The chemical problem at this site on a bacterial tetratricopeptide repeat protein is that greasy and polar surfaces sit side by side. Leucines and aromatic rings lie next to acidic side chains and exposed loop backbone, and any polar group a binder buries needs a partner to replace the water it loses.

Target sequence: MQQSLAIRQEIGDKSGEGTTLNNIGQIFKARGDYETALRYLQQSLAIRQEIGDVAGLCATLFNMGHIHLQNEEVQEGIAKFVETYRIAHKIGYAQVLRALEQLAKDLGQDGLNFWKQLSKQFPES

Starting minibinder, 86 residues: QSYSSSKKKDEEDQKKRLDFMLSYMLKFNSKFRKELKSLAKSGSEDDKKIIVKIVSKLAKKNGFDIDLDDKKFIVEAIKKILKRLQ

Here is the predicted structure of the unmutated complex.
Amino acid sequence: MQQSLAIRQEIGDKSGEGTTLNNIGQIFKARGDYETALRYLQQSLAIRQEIGDVAGLCATLFNMGHIHLQNEEVQEGIAKFVETYRIAHKIGYAQVLRALEQLAKDLGQDGLNFWKQLSKQFPES
Amino acid sequence: QSYSSSKKKDEEDQKKRLDFMLSYMLKFNSKFRKELKSLAKSGSEDDKKIIVKIVSKLAKKNGFDIDLDDKKFIVEAIKKILKRLQ
Repeated sequence: MQQSLAIRQEIGDKSGEGTTLNNIGQIFKARGDYETALRYLQQSLAIRQEIGDVAGLCATLFNMGHIHLQNEEVQEGIAKFVETYRIAHKIGYAQVLRALEQLAKDLGQDGLNFWKQLSKQFPES
Repeated sequence: QSYSSSKKKDEEDQKKRLDFMLSYMLKFNSKFRKELKSLAKSGSEDDKKIIVKIVSKLAKKNGFDIDLDDKKFIVEAIKKILKRLQ
């Protein structure tokens, strides 16, 4: 009983830490400090992977994609959005899929099909 | 023939990557958008040269080679993207 509660509390604490690190990264992104933003998002990503927060993982990867593109790193940004698409598609994450669809449309591309076709070109990891 | 087909595919891929990159920067980087919009609206040959230099620098950072003699193409691409993003 106590061991199960302690494990649940630790997971809850790490979930909060993952969210906080992602939000800090977004603050640095808004300031144009893309390297610092990515360092915080990498920490958030690691925590969200550790605790199995797949939805949070999608959100962090999506944010990293935008930061890379803002930092003029096109290949890295595309790779993050493709990775986001693969996970969101697999788990049926409608909110993220709509965000990816709208991003592609905003950029003059063929909606969600754009990410689907790109995902076929990238190796799976 | 094979060489000619491969070169056309590479040029098409580079134009697609350039369009994606410019579309993103014009949509999501307000400083980039304001500067390029002002230069494109000007219509002067000096401002067109500045547009080409800015785009060429961005493309080189991402491993693109752009034909620098394609000044008109680059300026028209900027205007087309800006109209689409309204």

All structures and binding outcomes here are computed, and none is measured at the bench.

At the start, binder helix 1 lays F20 and Y24 against target L69, L107 and their neighbours, while helix 3 meets the loop around target E72. Each round applies one or more swaps to the baseline, the best design so far.

## Round 1: K61P

Following K61P, predicted binding is sharply reduced. Binder K61, on helix 3, forms a salt bridge with target E72 and hydrogen-bonds to the backbone of target N71. Proline can do neither and probably distorts the helix too. The variant finds no reliable binding position, and the baseline stays.

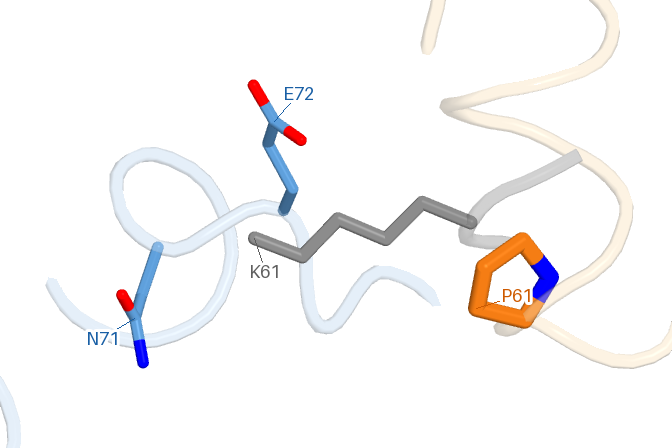
K61P beside target N71 and E72, with the old side chain gray, the new one orange and target residues blue. The close-ups each come from a single predicted structure, whose polar contacts are dashed; the text counts only contacts that most of the models share.

## Round 2: F20A+N62Q

The F20A+N62Q variant is predicted to bind far less tightly than the baseline. Binder F20 nestles among target L69, V74, I78, L107, F114 and W115, while N62, on helix 3, hydrogen-bonds to the target backbone at E72 and V74. Alanine removes the ring and glutamine moves the amide outward. Either could explain why no convincing complex emerges.

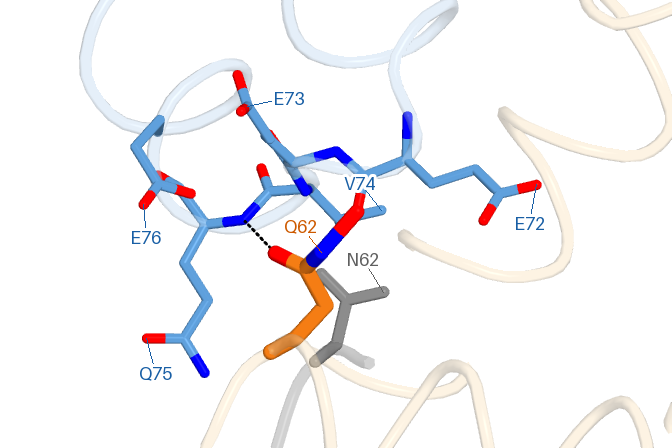
N62Q beside the target stretch from E72 to E76.

## Round 3: N62F

Seemingly, N62F has lower predicted affinity than the baseline. Phenylalanine still rests against target V74, but its ring cannot replace the amide's hydrogen bonds, and binder K61 loses its bond to target N71. This suggests that the loop backbone needs a polar partner.

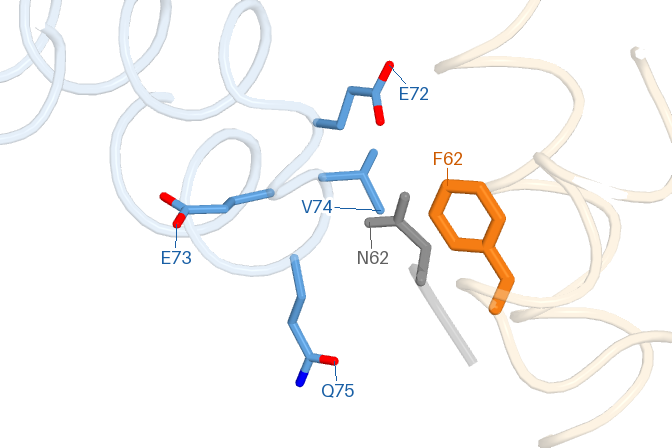
N62F with target E72, E73, V74 and Q75.

## Round 4: S6A+M25L+K27R

If S6A+M25L+K27R is applied to helix 1, predicted binding goes up substantially. Where binder K27 simply lies against target D106, arginine adds a salt bridge and reaches target L107. Binder M25 leans on target E72, whereas L25 only grazes target L69, Q70 and E72. Position 6 has no lasting contact either way. Elsewhere, binder Y24 picks up target L103, and binder N29 hydrogen-bonds to target Q70.

The salt bridge is a tempting explanation, but the swaps arrive together and share the credit. This becomes the baseline.

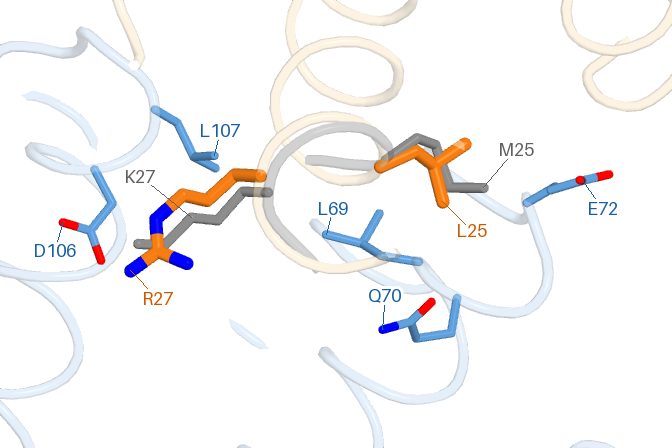
M25L and K27R with target L69, Q70, E72, D106 and L107.

## Round 5: F20Y+Y24H+L85P

Relative to the baseline, F20Y+Y24H+L85P is expected to bind far worse, with no dependable docking. Tyrosine brings a hydroxyl into the greasy surroundings of binder F20. Histidine may be too short to reproduce Y24's hydrogen bonds to target H66. Binder L85 only brushes target D106, but proline could disturb helix 4. Any of these may contribute.

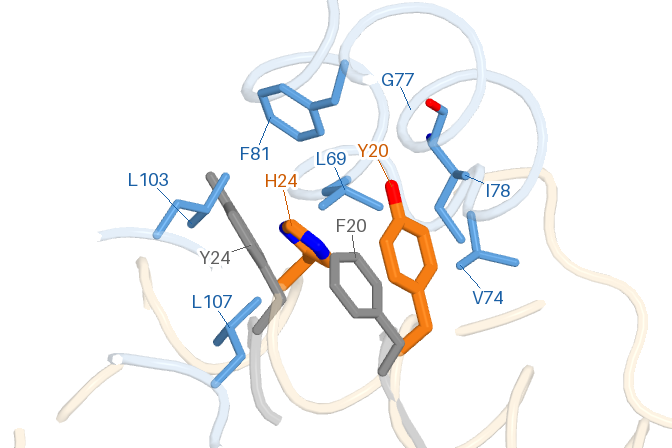
F20Y and Y24H, laid onto the earlier design's pose, near target L69, I78, L103 and L107.

## Round 6: K16V+R17Y+R27K

Following K16V+R17Y+R27K, predicted binding is essentially unaltered. On helix 1, Y17 keeps arginine's contacts with target V74 and I78 and adds target Q75 and F122. Binder K27 gives up the salt bridge to target D106, and position 16 stays out of contact. A gain and a loss may be cancelling. The baseline is retained.

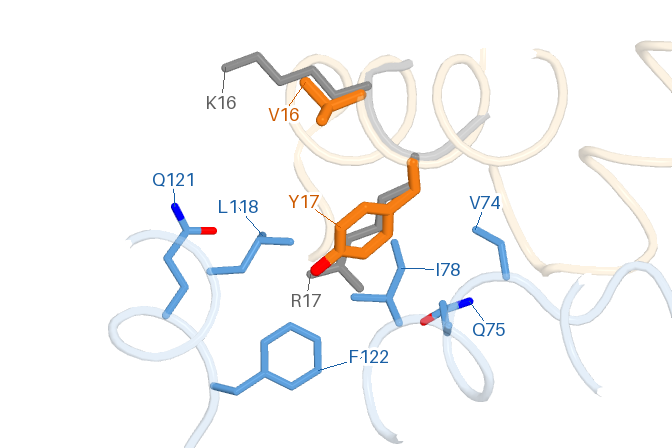
R17Y and K16V near target V74, Q75, I78 and F122.

## Round 7: L25T+R27H

The L25T+R27H variant may well bind far less tightly than the baseline, going by the prediction. Histidine still touches target D106 and L107 but forms no salt bridge, probably because it is mostly neutral. Threonine loses leucine's light contacts, and binder Y24 and F28 let go of target Q70.

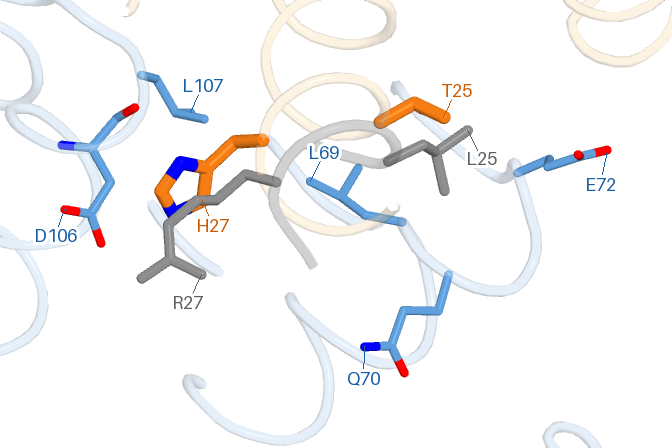
R27H and L25T with target L69, Q70, E72, D106 and L107.

## Round 8: L25I

Seemingly, the computed affinity of L25I is far below the baseline's. Binder L25 only skims the target, so its contacts don't explain why this isomer has no credible bound arrangement. Isoleucine, like threonine, branches right next to the backbone, which may fit poorly at this spot in the helix.

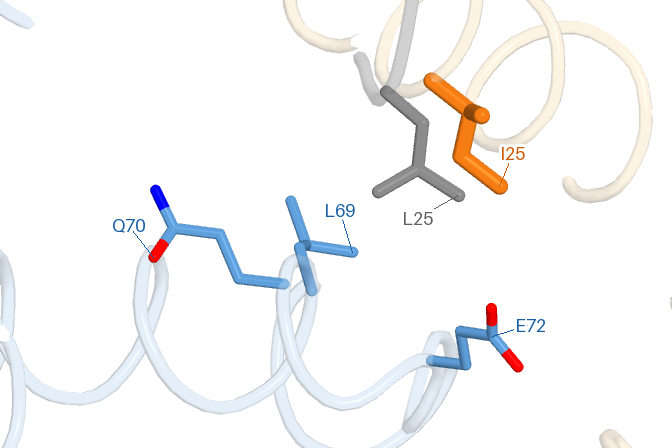
L25I beside target L69, Q70 and E72.

## Round 9: N62L

If N62L is applied, modelled binding goes down. Leucine hardly reaches target V74 and drops the hydrogen bonds to the target backbone. Contacts shift elsewhere too: binder M21 gains target L69, while binder F20 loses target W115 and binder K61 its bond to target N71. As with phenylalanine, the missing amide is the likely cause.

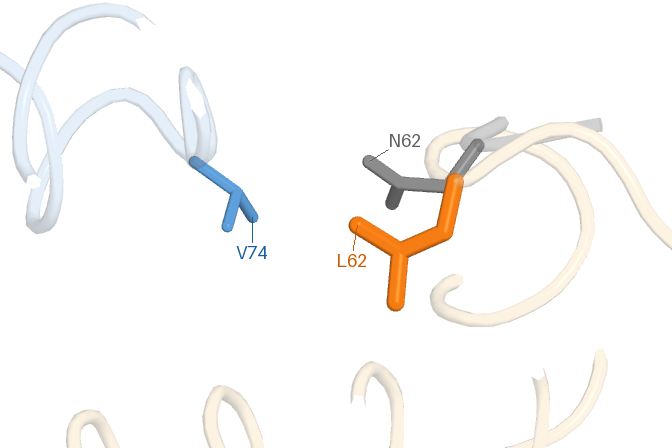
N62L beside target V74, with the old binder laid onto the new pose.

## Round 10: D13E+F73K

Relative to the baseline, D13E+F73K is predicted to bind better. On helix 1, the longer E13 just reaches target Q121, where aspartate has no stable contact. Binder position 73, on helix 4, stays off the target before and after. The contacts say little about why the pair helps, but both swaps join the baseline.

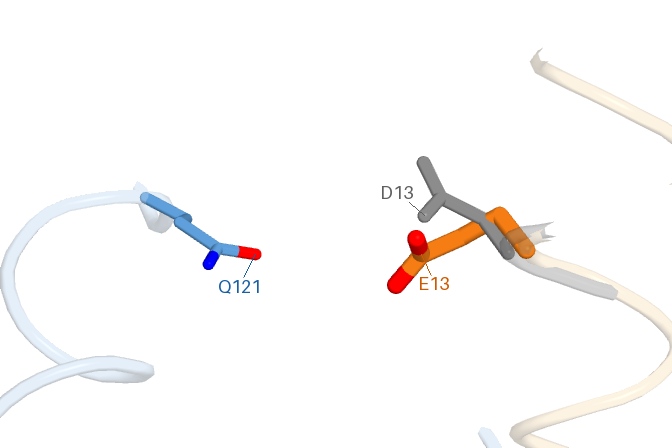
D13E beside target Q121.

## Round 11: M21E+N62Y+R84L

Following M21E+N62Y+R84L, predicted binding is greatly reduced, and the binder's placement becomes uncertain. Binder M21 sits against target E72, E73 and V74, so glutamate there probably meets charge repulsion. Tyrosine removes the N62 amide, and leucine replaces a helix 4 arginine that hydrogen-bonds to the backbone of target L107. Their effects cannot be separated.

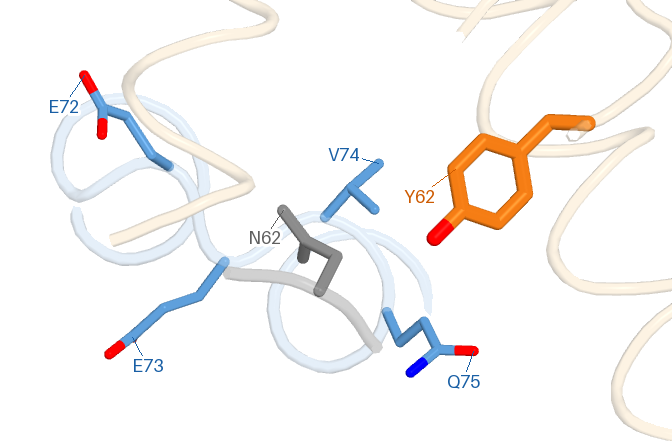
N62Y, laid onto the earlier design's pose, with target E72, E73, V74 and Q75.

## Round 12: M21L

Taken alone, M21L is expected to bind more tightly than the baseline. Leucine keeps methionine's contacts with target E72 and V74 and drops target E73. No new contact explains the gain, though a less flexible side chain may cost less to hold in place. The swap is carried forward.

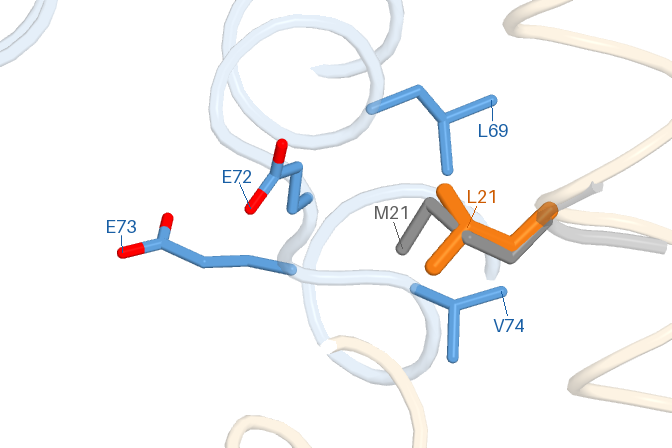
M21L with target L69, E72, E73 and V74.

## Round 13: R17L+S23R+G63K

Seemingly, R17L+S23R+G63K has about the same predicted affinity as the baseline. Binder position 17 trades target I78 for Q75, position 23 stays against target L107, and loop position 63 remains unengaged. Binder R84 loses its hold on target L107 and G108 at no evident net cost. These swaps are not kept.

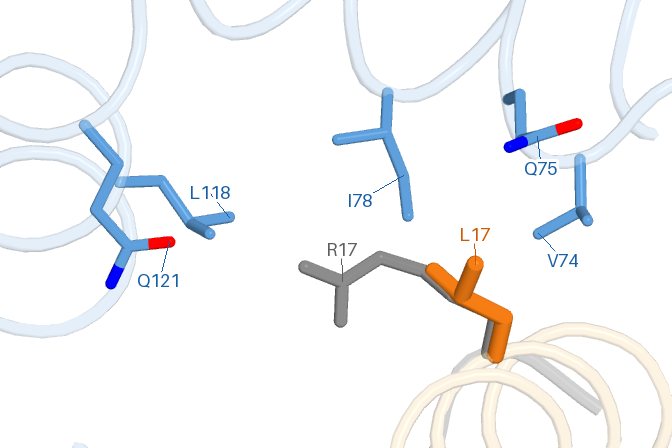
R17L near target V74, Q75 and I78.

## Round 14: R17A+F28V+F64L

If R17A+F28V+F64L is applied, computed binding goes down. Each side chain shrinks: binder position 17 leaves target I78, position 28 loses target L103 and its backbone hydrogen bond to target Q70, and loop position 64 goes from covering target V74 and Q75 to grazing Q75. Binder N29 also loses target Q70. The thinner coverage plausibly adds up.

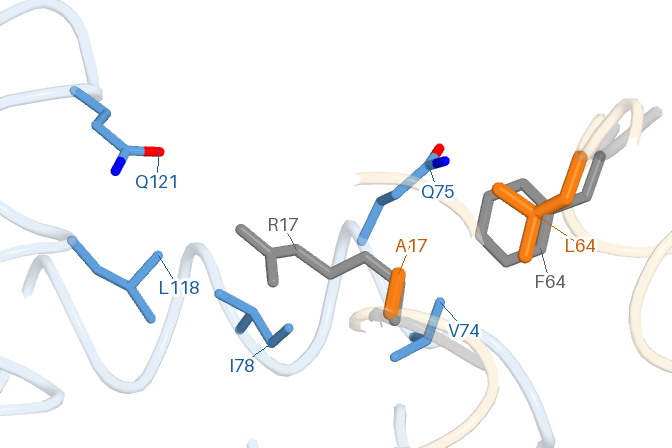
R17A and F64L near target V74, Q75 and I78.

## Round 15: R17K+L21F

Relative to the baseline, R17K+L21F is predicted to bind much worse. Binder K17 keeps target I78 and adds a hydrogen bond to target Q121, and F21 touches the same residues as leucine. However, binder K61 loses its bond to target N71 and its snug fit against target E72. The bulky ring may be crowding that loop, though neither swap is tested alone.

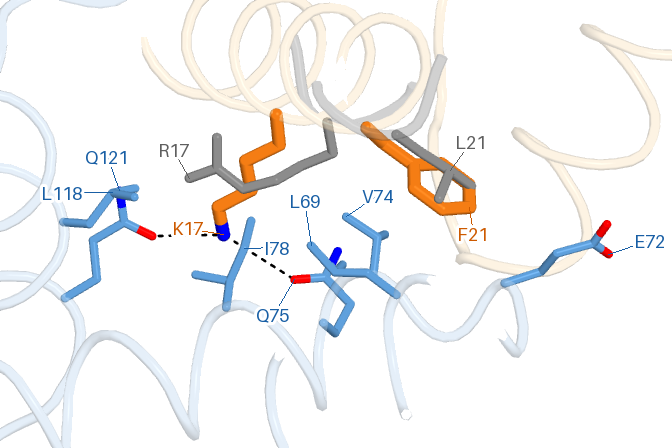
R17K and L21F near target E72, V74, I78 and Q121.

## Round 16: R17V+K61F

Following R17V+K61F, modelled binding is heavily reduced. Binder position 17 moves from target I78 to V74. Binder F61 lies against target E72 and E73 without lysine's salt bridge or hydrogen bond. An uncharged ring probably suits this acidic loop badly, although valine may share the blame.

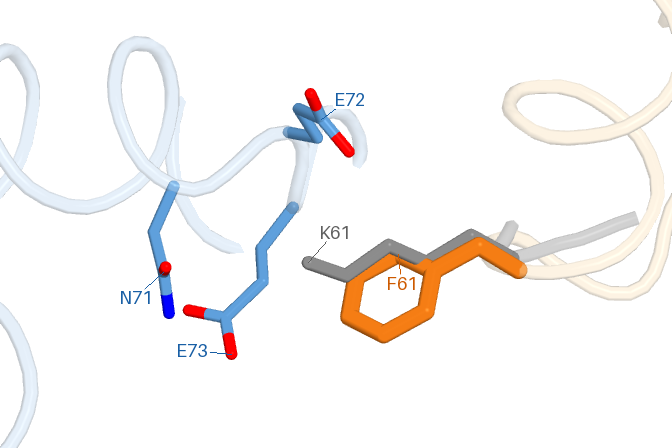
K61F beside target N71, E72 and E73.

## The resulting design

The best design is the round 12 baseline, S6A+D13E+M21L+M25L+K27R+F73K. It has a confidently modelled interface and is predicted to bind far better than the start.

Final sequence: QSYSSAKKKDEEEQKKRLDFLLSYLLRFNSKFRKELKSLAKSGSEDDKKIIVKIVSKLAKKNGFDIDLDDKKKIVEAIKKILKRLQ

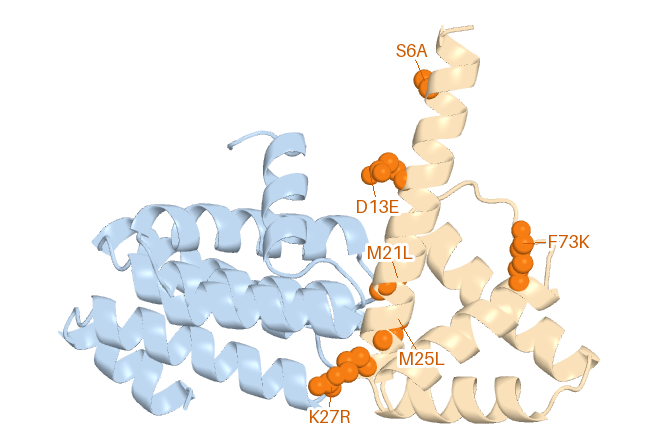
The final complex, with the target pale blue, the binder pale orange and side chains that differ from the start as orange spheres.

The predictions favor an aromatic core on binder helix 1: F20 in the hydrophobic patch, Y24 bonded to target H66, and F28 against target L103, though each is only changed alongside other swaps. Leucine fares best of the residues tried at binder positions 21 and 25, while position 17 appears more tolerant.

Around that core they favor matched polar groups: binder R27 opposite target D106, binder K61 opposite target E72, and the small amide of binder N62 against the target backbone. They argue against hydrophobic replacements at binder position 62, proline at 61 and branching next to the backbone at 25, and less certainly against an acid at 21 or a ring at 21 or 61.